# Shaping a minibinder for a streptococcal YceD family protein

The target, a YceD family protein from Streptococcus: MKLNIQEIRKQSEGLNFEQTLDLVDDLRARNQEILDVKDILAVGKVQYEDRMYFLDYQLSYTIVLASSRSMEPVELVESYPVTEVFMEGATNHLNQEIVDDDLVLPIENGALDLAESVSDNILL

The starting minibinder, 75 residues long: SAIRAAIRARKRRDFAARLRQILEHNGLPVRDYIDDDGEITEDALARLFERFGDSPRYLAFLERLRKLFFGPPPQ

A model of the two together, with the target as the first chain:
Amino acid sequence: MKLNIQEIRKQSEGLNFEQTLDLVDDLRARNQEILDVKDILAVGKVQYEDRMYFLDYQLSYTIVLASSRSMEPVELVESYPVTEVFMEGATNHLNQEIVDDDLVLPIENGALDLAESVSDNILL
Amino acid sequence: SAIRAAIRARKRRDFAARLRQILEHNGLPVRDYIDDDGEITEDALARLFERFGDSPRYLAFLERLRKLFFGPPPQ
Repeated sequence: MKLNIQEIRKQSEGLNFEQTLDLVDDLRARNQEILDVKDILAVGKVQYEDRMYFLDYQLSYTIVLASSRSMEPVELVESYPVTEVFMEGATNHLNQEIVDDDLVLPIENGALDLAESVSDNILL
Repeated sequence: SAIRAAIRARKRRDFAARLRQILEHNGLPVRDYIDDDGEITEDALARLFERFGDSPRYLAFLERLRKLFFGPPPQ
């Protein structure tokens, strides 16, 4: 799922979303301890302000992990807030302090990738 | 940078919420590590690394938490 920056700019109060996602195949490919990730839900909004795009959402899911210390899988219910900030041209090396702190991310192809943000946070 | 400080504060709030969840999942007393305002001491962070540093999943989270609250590690 991608959020178009031109549409974000048109909405002075931002774009709200409530998105279910199916990411289990990609997540398992990236982490072999993941057996399942169910009920992935992202509820929040994206706003444009001061040349930046603020992505704010509550992320919830149920994750099933293989355990090397137990014969039974571990099931965890997760729910936490996520804030990500994007800027066009954020890969400019003149702003290395921002890049080094991972505070602001670049925009690719005129859109914010919500599925990528969710996947990265589940794997963290 | 007032904007950078505001972004960092929002991200600190998010990571604090996630840390509280990790502590609860592991049966640990939350307020021994993070106060009600979401502040973490260097001592608390060191104890988190001692307890969770052998877990690759939590280690990555803790390294980002440390960077967010205390800046990059010394060279």

The binder's first helix lies along the target strand spanning S79 to V85 and reaches the target's acidic E97 and D101. A binder loop meets target E78, while the third helix approaches target D102 and L124.

All structures here are predicted, and the outcomes are calculated from their interfaces rather than measured. Each trial modifies the running best, and its substitutions carry forward only if the modelled interface improves.

## The first helix and the loop

Q: Binder R4 forms salt bridges with target E97 and D101, I7 rests on target V85 and L103, and R10 pairs with target D56. What does R4->I/I7->F/R10->L do?

A: The modelled interface deteriorates. F7 reaches target M52 and F54 but leaves L103, I4 has no lasting partner, and L10 keeps only target T83. Losing the salt bridges may contribute, as may the bulkier ring at position 7.

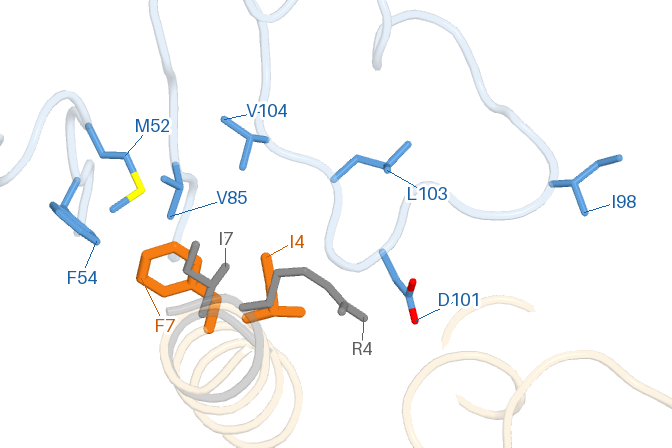
I7->F and R4->I near target F54, V85 and D101, with old side chains gray, new ones orange and target residues blue. Throughout, dashed lines are the polar contacts of just the one model drawn; the description keeps to bonds found in a majority of the models.

Q: Binder R8 pairs with target D101 and leans on L103, while binder R57 pairs with target E78. How does R8->K/R57->M fare?

A: It is disfavored by the calculation. K8 only grazes target L103, and M57 settles against target L65. That nonpolar contact may not repay what the two arginines supplied, though their effects cannot be separated.

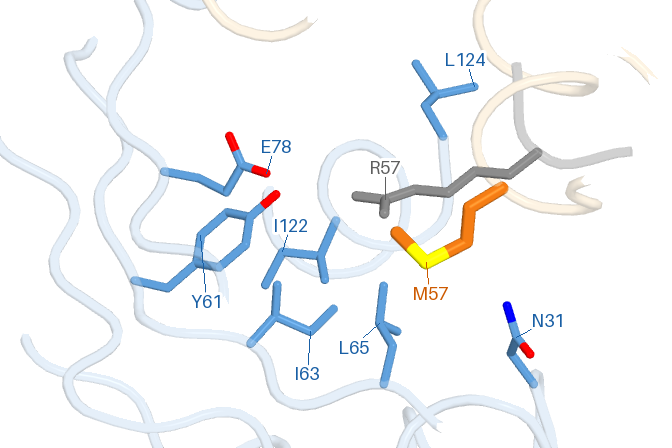
R57->M beside target L65 and E78.

Q: Binder I7 sits against target V85 and L103, and R57 again starts paired with target E78. What comes of I7->L/R57->H?

A: The result is a predicted loss. L7 adds target I98, while H57 touches target L65 and hydrogen-bonds through its backbone to E33. Binder I3, R4 and K11 all lose packing, so leucine's different branching may shift the first helix.

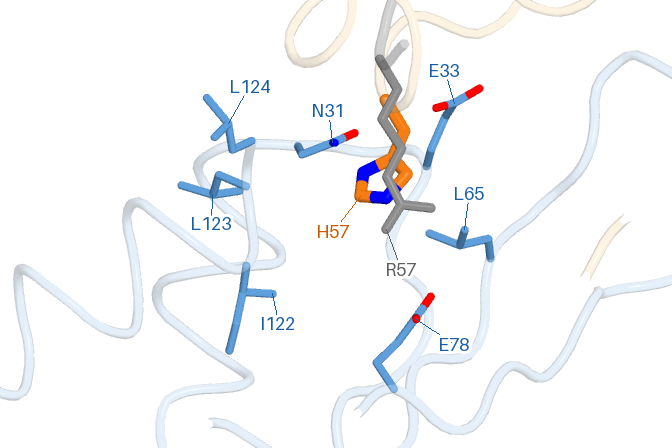
R57->H among target E33, L65 and E78.

## The central strand and its flanks

Q: Binder D14 contacts target P81 and V82 and hydrogen-bonds to T83, while binder H25 skims target L76 through E78. What happens with D14->A/H25->Q?

A: The modelled interface improves, making this the running best. A14 rests on target V82, Q25 hydrogen-bonds to the backbone of target V77, and binder Q21 gains a bond to target E78. Burying a carboxylate is costly, so D14's hydrogen bonds may not have paid their way, though Q25 could also explain the gain.

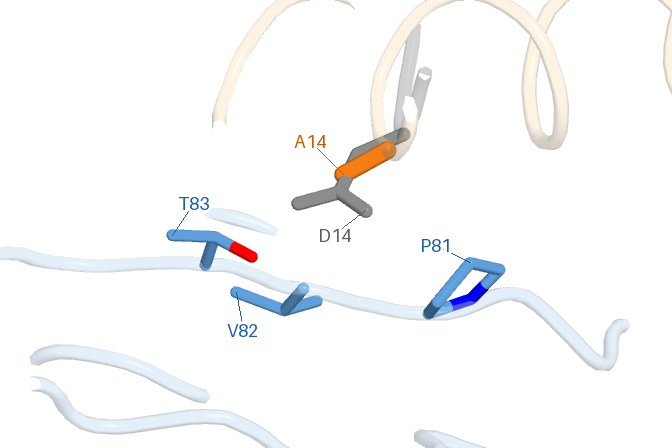
D14->A facing target P81, V82 and T83.

Q: Binder R12 has no stable partner, A60 brushes target L124, and R64 lightly touches target D102 and L124. Where does R12->Q/A60->R/R64->Y lead?

A: The calculation disfavors it. R60 bonds to the backbone of target L123 and Y64 lies against L124, but binder R18 loses its packing there and K11 loses its bond to target L103. The new side chains may displace useful first-helix contacts.

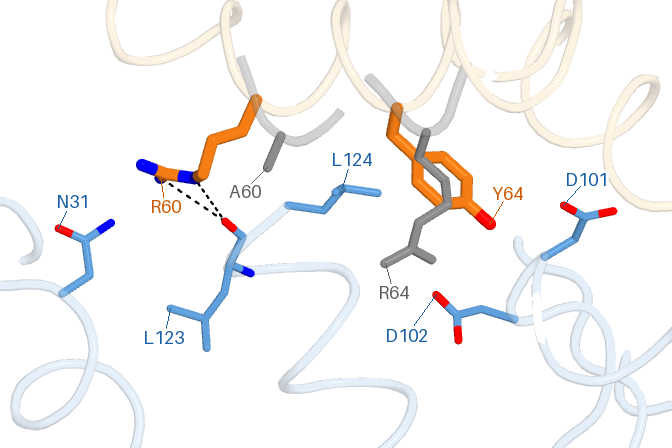
R64->Y and A60->R near target D102, L123 and L124.

Q: Binder I3 touches target M52, and Q21 hydrogen-bonds to target E78 and the S79 backbone. What is the effect of I3->N/Q21->E?

A: The prediction is essentially unchanged. N3 makes only glancing contact, while E21 keeps the backbone bond but places its negative charge near target E78. The surviving bond may help explain why this repulsion is tolerated.

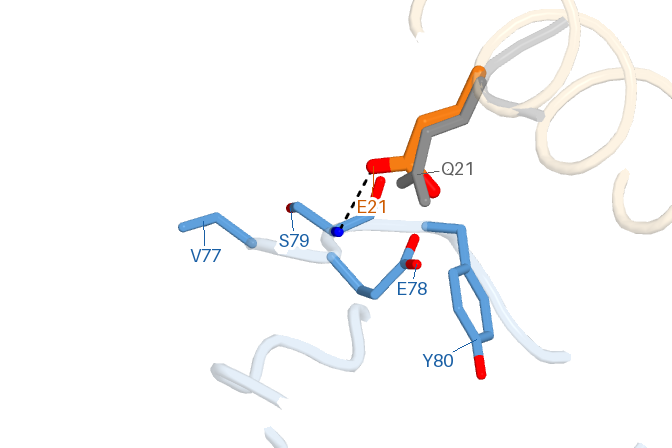
Q21->E alongside target E78 and S79.

Q: Binder A6, D43 and L59 have no consistent target contacts, whereas Q21 engages target E78 and S79. How does A6->M/Q21->N/D43->E/L59->R compare?

A: It brings a predicted gain and becomes the running best. M6 reaches target F54, the shorter N21 retains the bond to target E78, and binder R57 picks up target L76. E43 and R59 remain unengaged. Methionine covering an aromatic ring is a plausible benefit, but no substitution is isolated here.

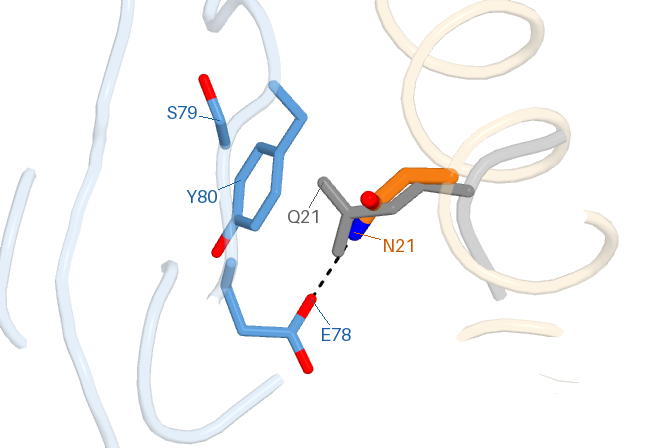
Q21->N next to target E78, S79 and Y80.

Q: Binder R8 now grazes target L103, and N21 bonds to target E78. Binder R18 hydrogen-bonds to target Y80 and the backbones of N121 and L124. What follows from R8->N/R18->F/N21->H?

A: The predicted loss is large. The binder can no longer be placed reliably, so there are no new contacts to interpret. Position 18 is a reasonable suspect, because a phenylalanine side chain cannot donate arginine's hydrogen bonds.

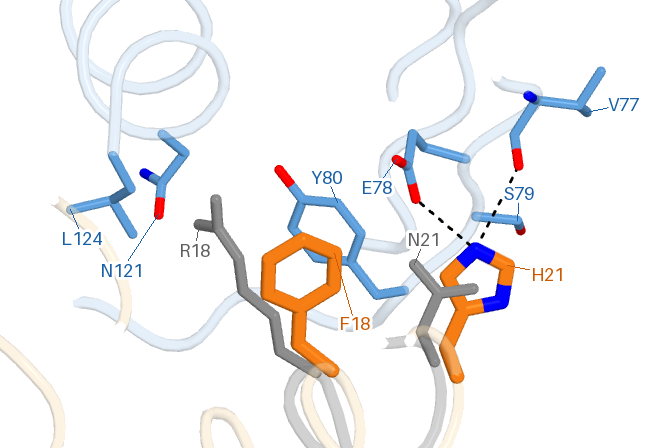
R18->F and N21->H with target E78, Y80, N121 and L124.

## Around target L124 and the acidic patches

Q: Binder A17 contacts target P81, A60 brushes target L124, and Q75 has no steady partner. What does A17->G/A60->K/Q75->N yield?

A: It is favored by the calculation and becomes the running best. K60 and binder R64 both lie against target L124, and binder A14 adds target T83. G17 only skims the strand, and N75 stays free. Lysine's long hydrocarbon stem may help cover the leucine, while glycine may let the helix settle differently.

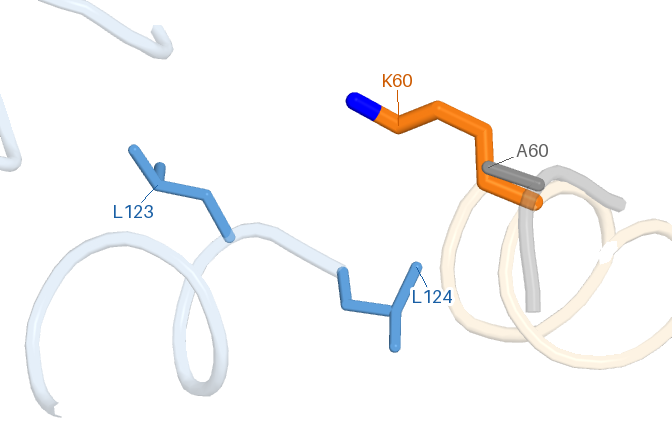
A60->K beside target L123 and L124.

Q: Binder R4 pairs with target E97 and D101, R57 with target E78, and K67 with target D102, while F15 touches target L124. What about R4->Y/F15->Y/R57->Q/K67->R?

A: The modelled interface holds about level. Y4 meets target V104, Y15 stays on L124, Q57 finds L65, and R67 scarcely reaches D102. New packing may offset the missing salt bridges, which appear replaceable here.

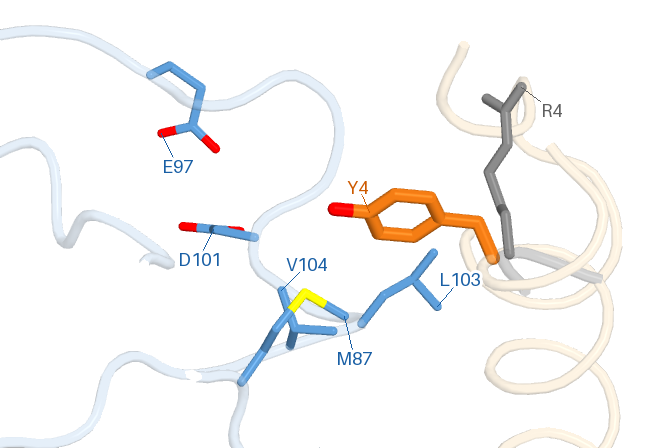
R4->Y near target E97, D101 and V104.

Q: Binder F15 leans on target L124, and A44 makes no lasting contact. How does F15->A/A44->S turn out?

A: The calculation sees little difference. Neither new residue engages the target, so the ring seems dispensable, perhaps because other binder side chains already surround target L124.

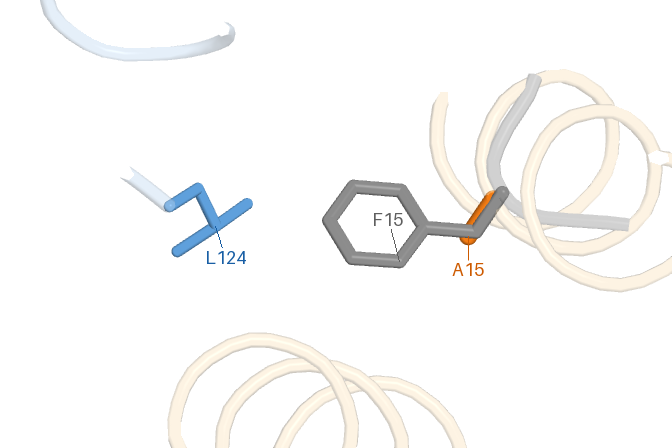
F15->A opposite target L124.

## From the strands to the third helix

Q: Binder R10 contacts target F54 and D56, and K11 holds target L103. In the loop, P56 grazes target E33, and R57 meets target L76 and E78. What does R10->W/K11->N/P56->S/R57->Y change?

A: It is a predicted tie. W10 spreads across the target's strands, N11 bonds to target T83, and S56 to E33. Y57 bonds to target Y61 and nestles among I63, L65 and L76. Lost salt bridges and reduced packing by binder I7 and R18 may cancel these additions.

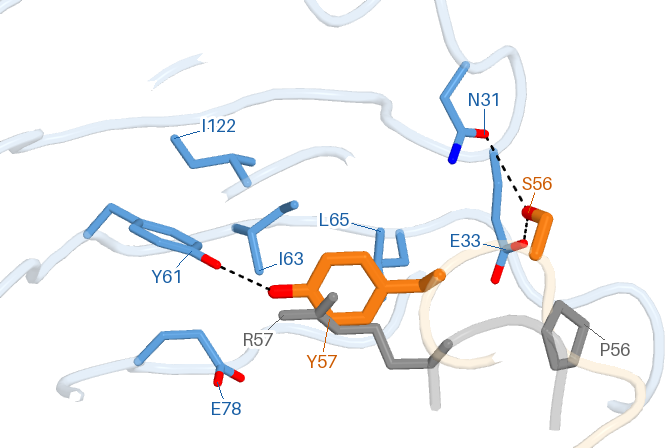
R57->Y and P56->S among target E33, Y61, I63 and L65.

Q: Binder A14 sits on target V82 and T83, F15 and F61 touch target L124, and R18 bonds to target Y80, N121 and L124. What results from A14->V/F15->M/R18->H/F61->L?

A: The modelled interface deteriorates sharply, leaving no trustworthy placement. Histidine probably cannot span arginine's hydrogen-bond network, and valine may crowd the strand. This trial shares the removal of R18 with the earlier collapse, which implicates that residue without isolating it.

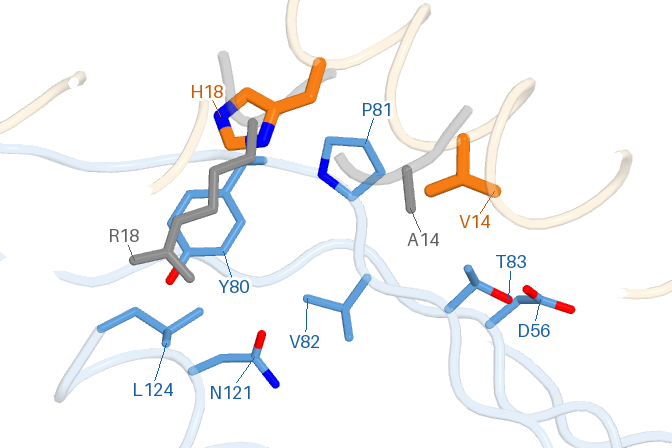
R18->H and A14->V with target Y80, V82, N121 and L124.

Q: Binder Y58 has no stable target contact, and R64 rests against target L124. How is Y58->L/R64->Y received?

A: It is disfavored by the calculation. L58 remains unengaged and Y64 only brushes target D102, while binder F61 loses target L124 and K67 loses its salt bridge. Both trials containing Y64 show predicted losses, suggesting that a rigid ring fits here less well than a flexible chain.

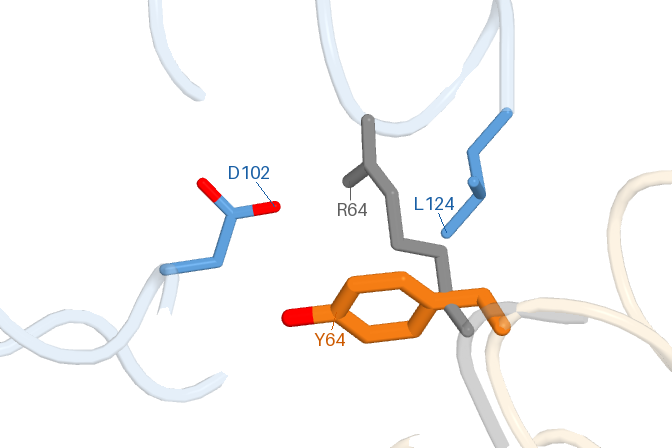
R64->Y near target D102 and L124.

## The contact face of the first helix

Q: Binder A14 touches target V82 and T83, N21 engages target E78 and Y80, and S55 has no regular partner. What does A14->D/N21->Q/S55->N produce?

A: A large predicted loss follows. D14 recovers its hydrogen bonds to target T83 and Q21 its bond to target S79, while N55 stays free. However, binder R18 loses its bond to target Y80, and I7 leaves target M52. This fits the idea that burying aspartate is costly, although the longer Q21 may share responsibility.

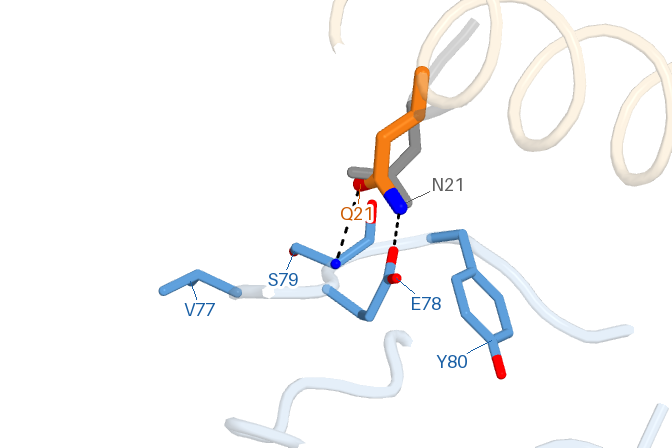
N21->Q alongside target E78, S79 and Y80.

Q: Binder R4 forms salt bridges with target E97 and D101, R10 with target D56, and R57 with target E78. Where does R4->H/R10->M/R57->L leave the design?

A: It comes out about even in the calculation, so the running best stands. H4 contacts target E97, I98 and L103, M10 lies on target F54 and T83, and L57 meets target L65. Packing can apparently stand in for charge pairing at these positions.

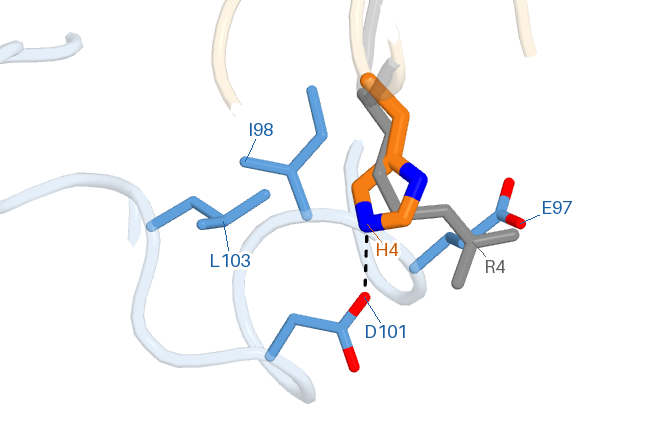
R4->H among target E97, I98, D101 and L103.

## The whole interface

The overall best design is strongly favored by the calculation over the start, and its interface is predicted with confidence. It carries A6->M/D14->A/A17->G/Q21->N/H25->Q/D43->E/L59->R/A60->K/Q75->N.

Its sequence: SAIRAMIRARKRRAFAGRLRNILEQNGLPVRDYIDDDGEITEEALARLFERFGDSPRYRKFLERLRKLFFGPPPN

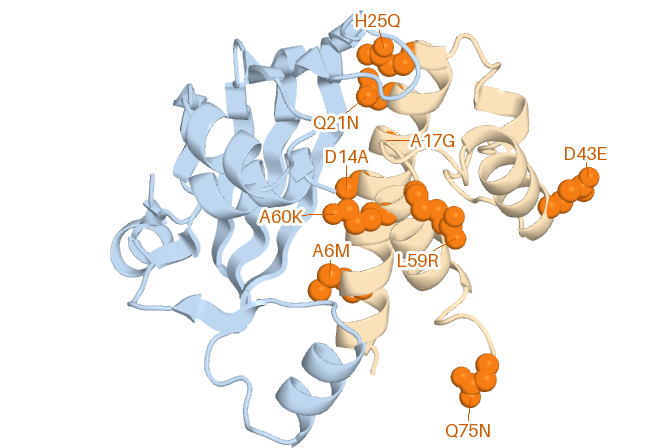
The final complex, with the target pale blue, the binder pale orange and side chains that differ from the start as orange spheres.

Because substitutions arrive in groups, the preferences at each position are inferences. Along the target's central strand, the predictions favor a small, uncharged side chain at binder position 14 and neutral hydrogen-bonding amides, N21 and Q25, facing target E78 and V77. They also favor keeping binder R18, which links target Y80 to the backbones of N121 and L124.

On the flanks, they favor nonpolar M6 and I7 against target F54, V85 and L103, and long, flexible K60 and R64 around target L124. Binder positions 4, 10, 15 and 57 can accept quite different side chains, though extra contacts there bring no predicted gain in the combinations tried. The predictions argue against replacing R18 or I7, putting tyrosine at position 64, or returning aspartate to position 14.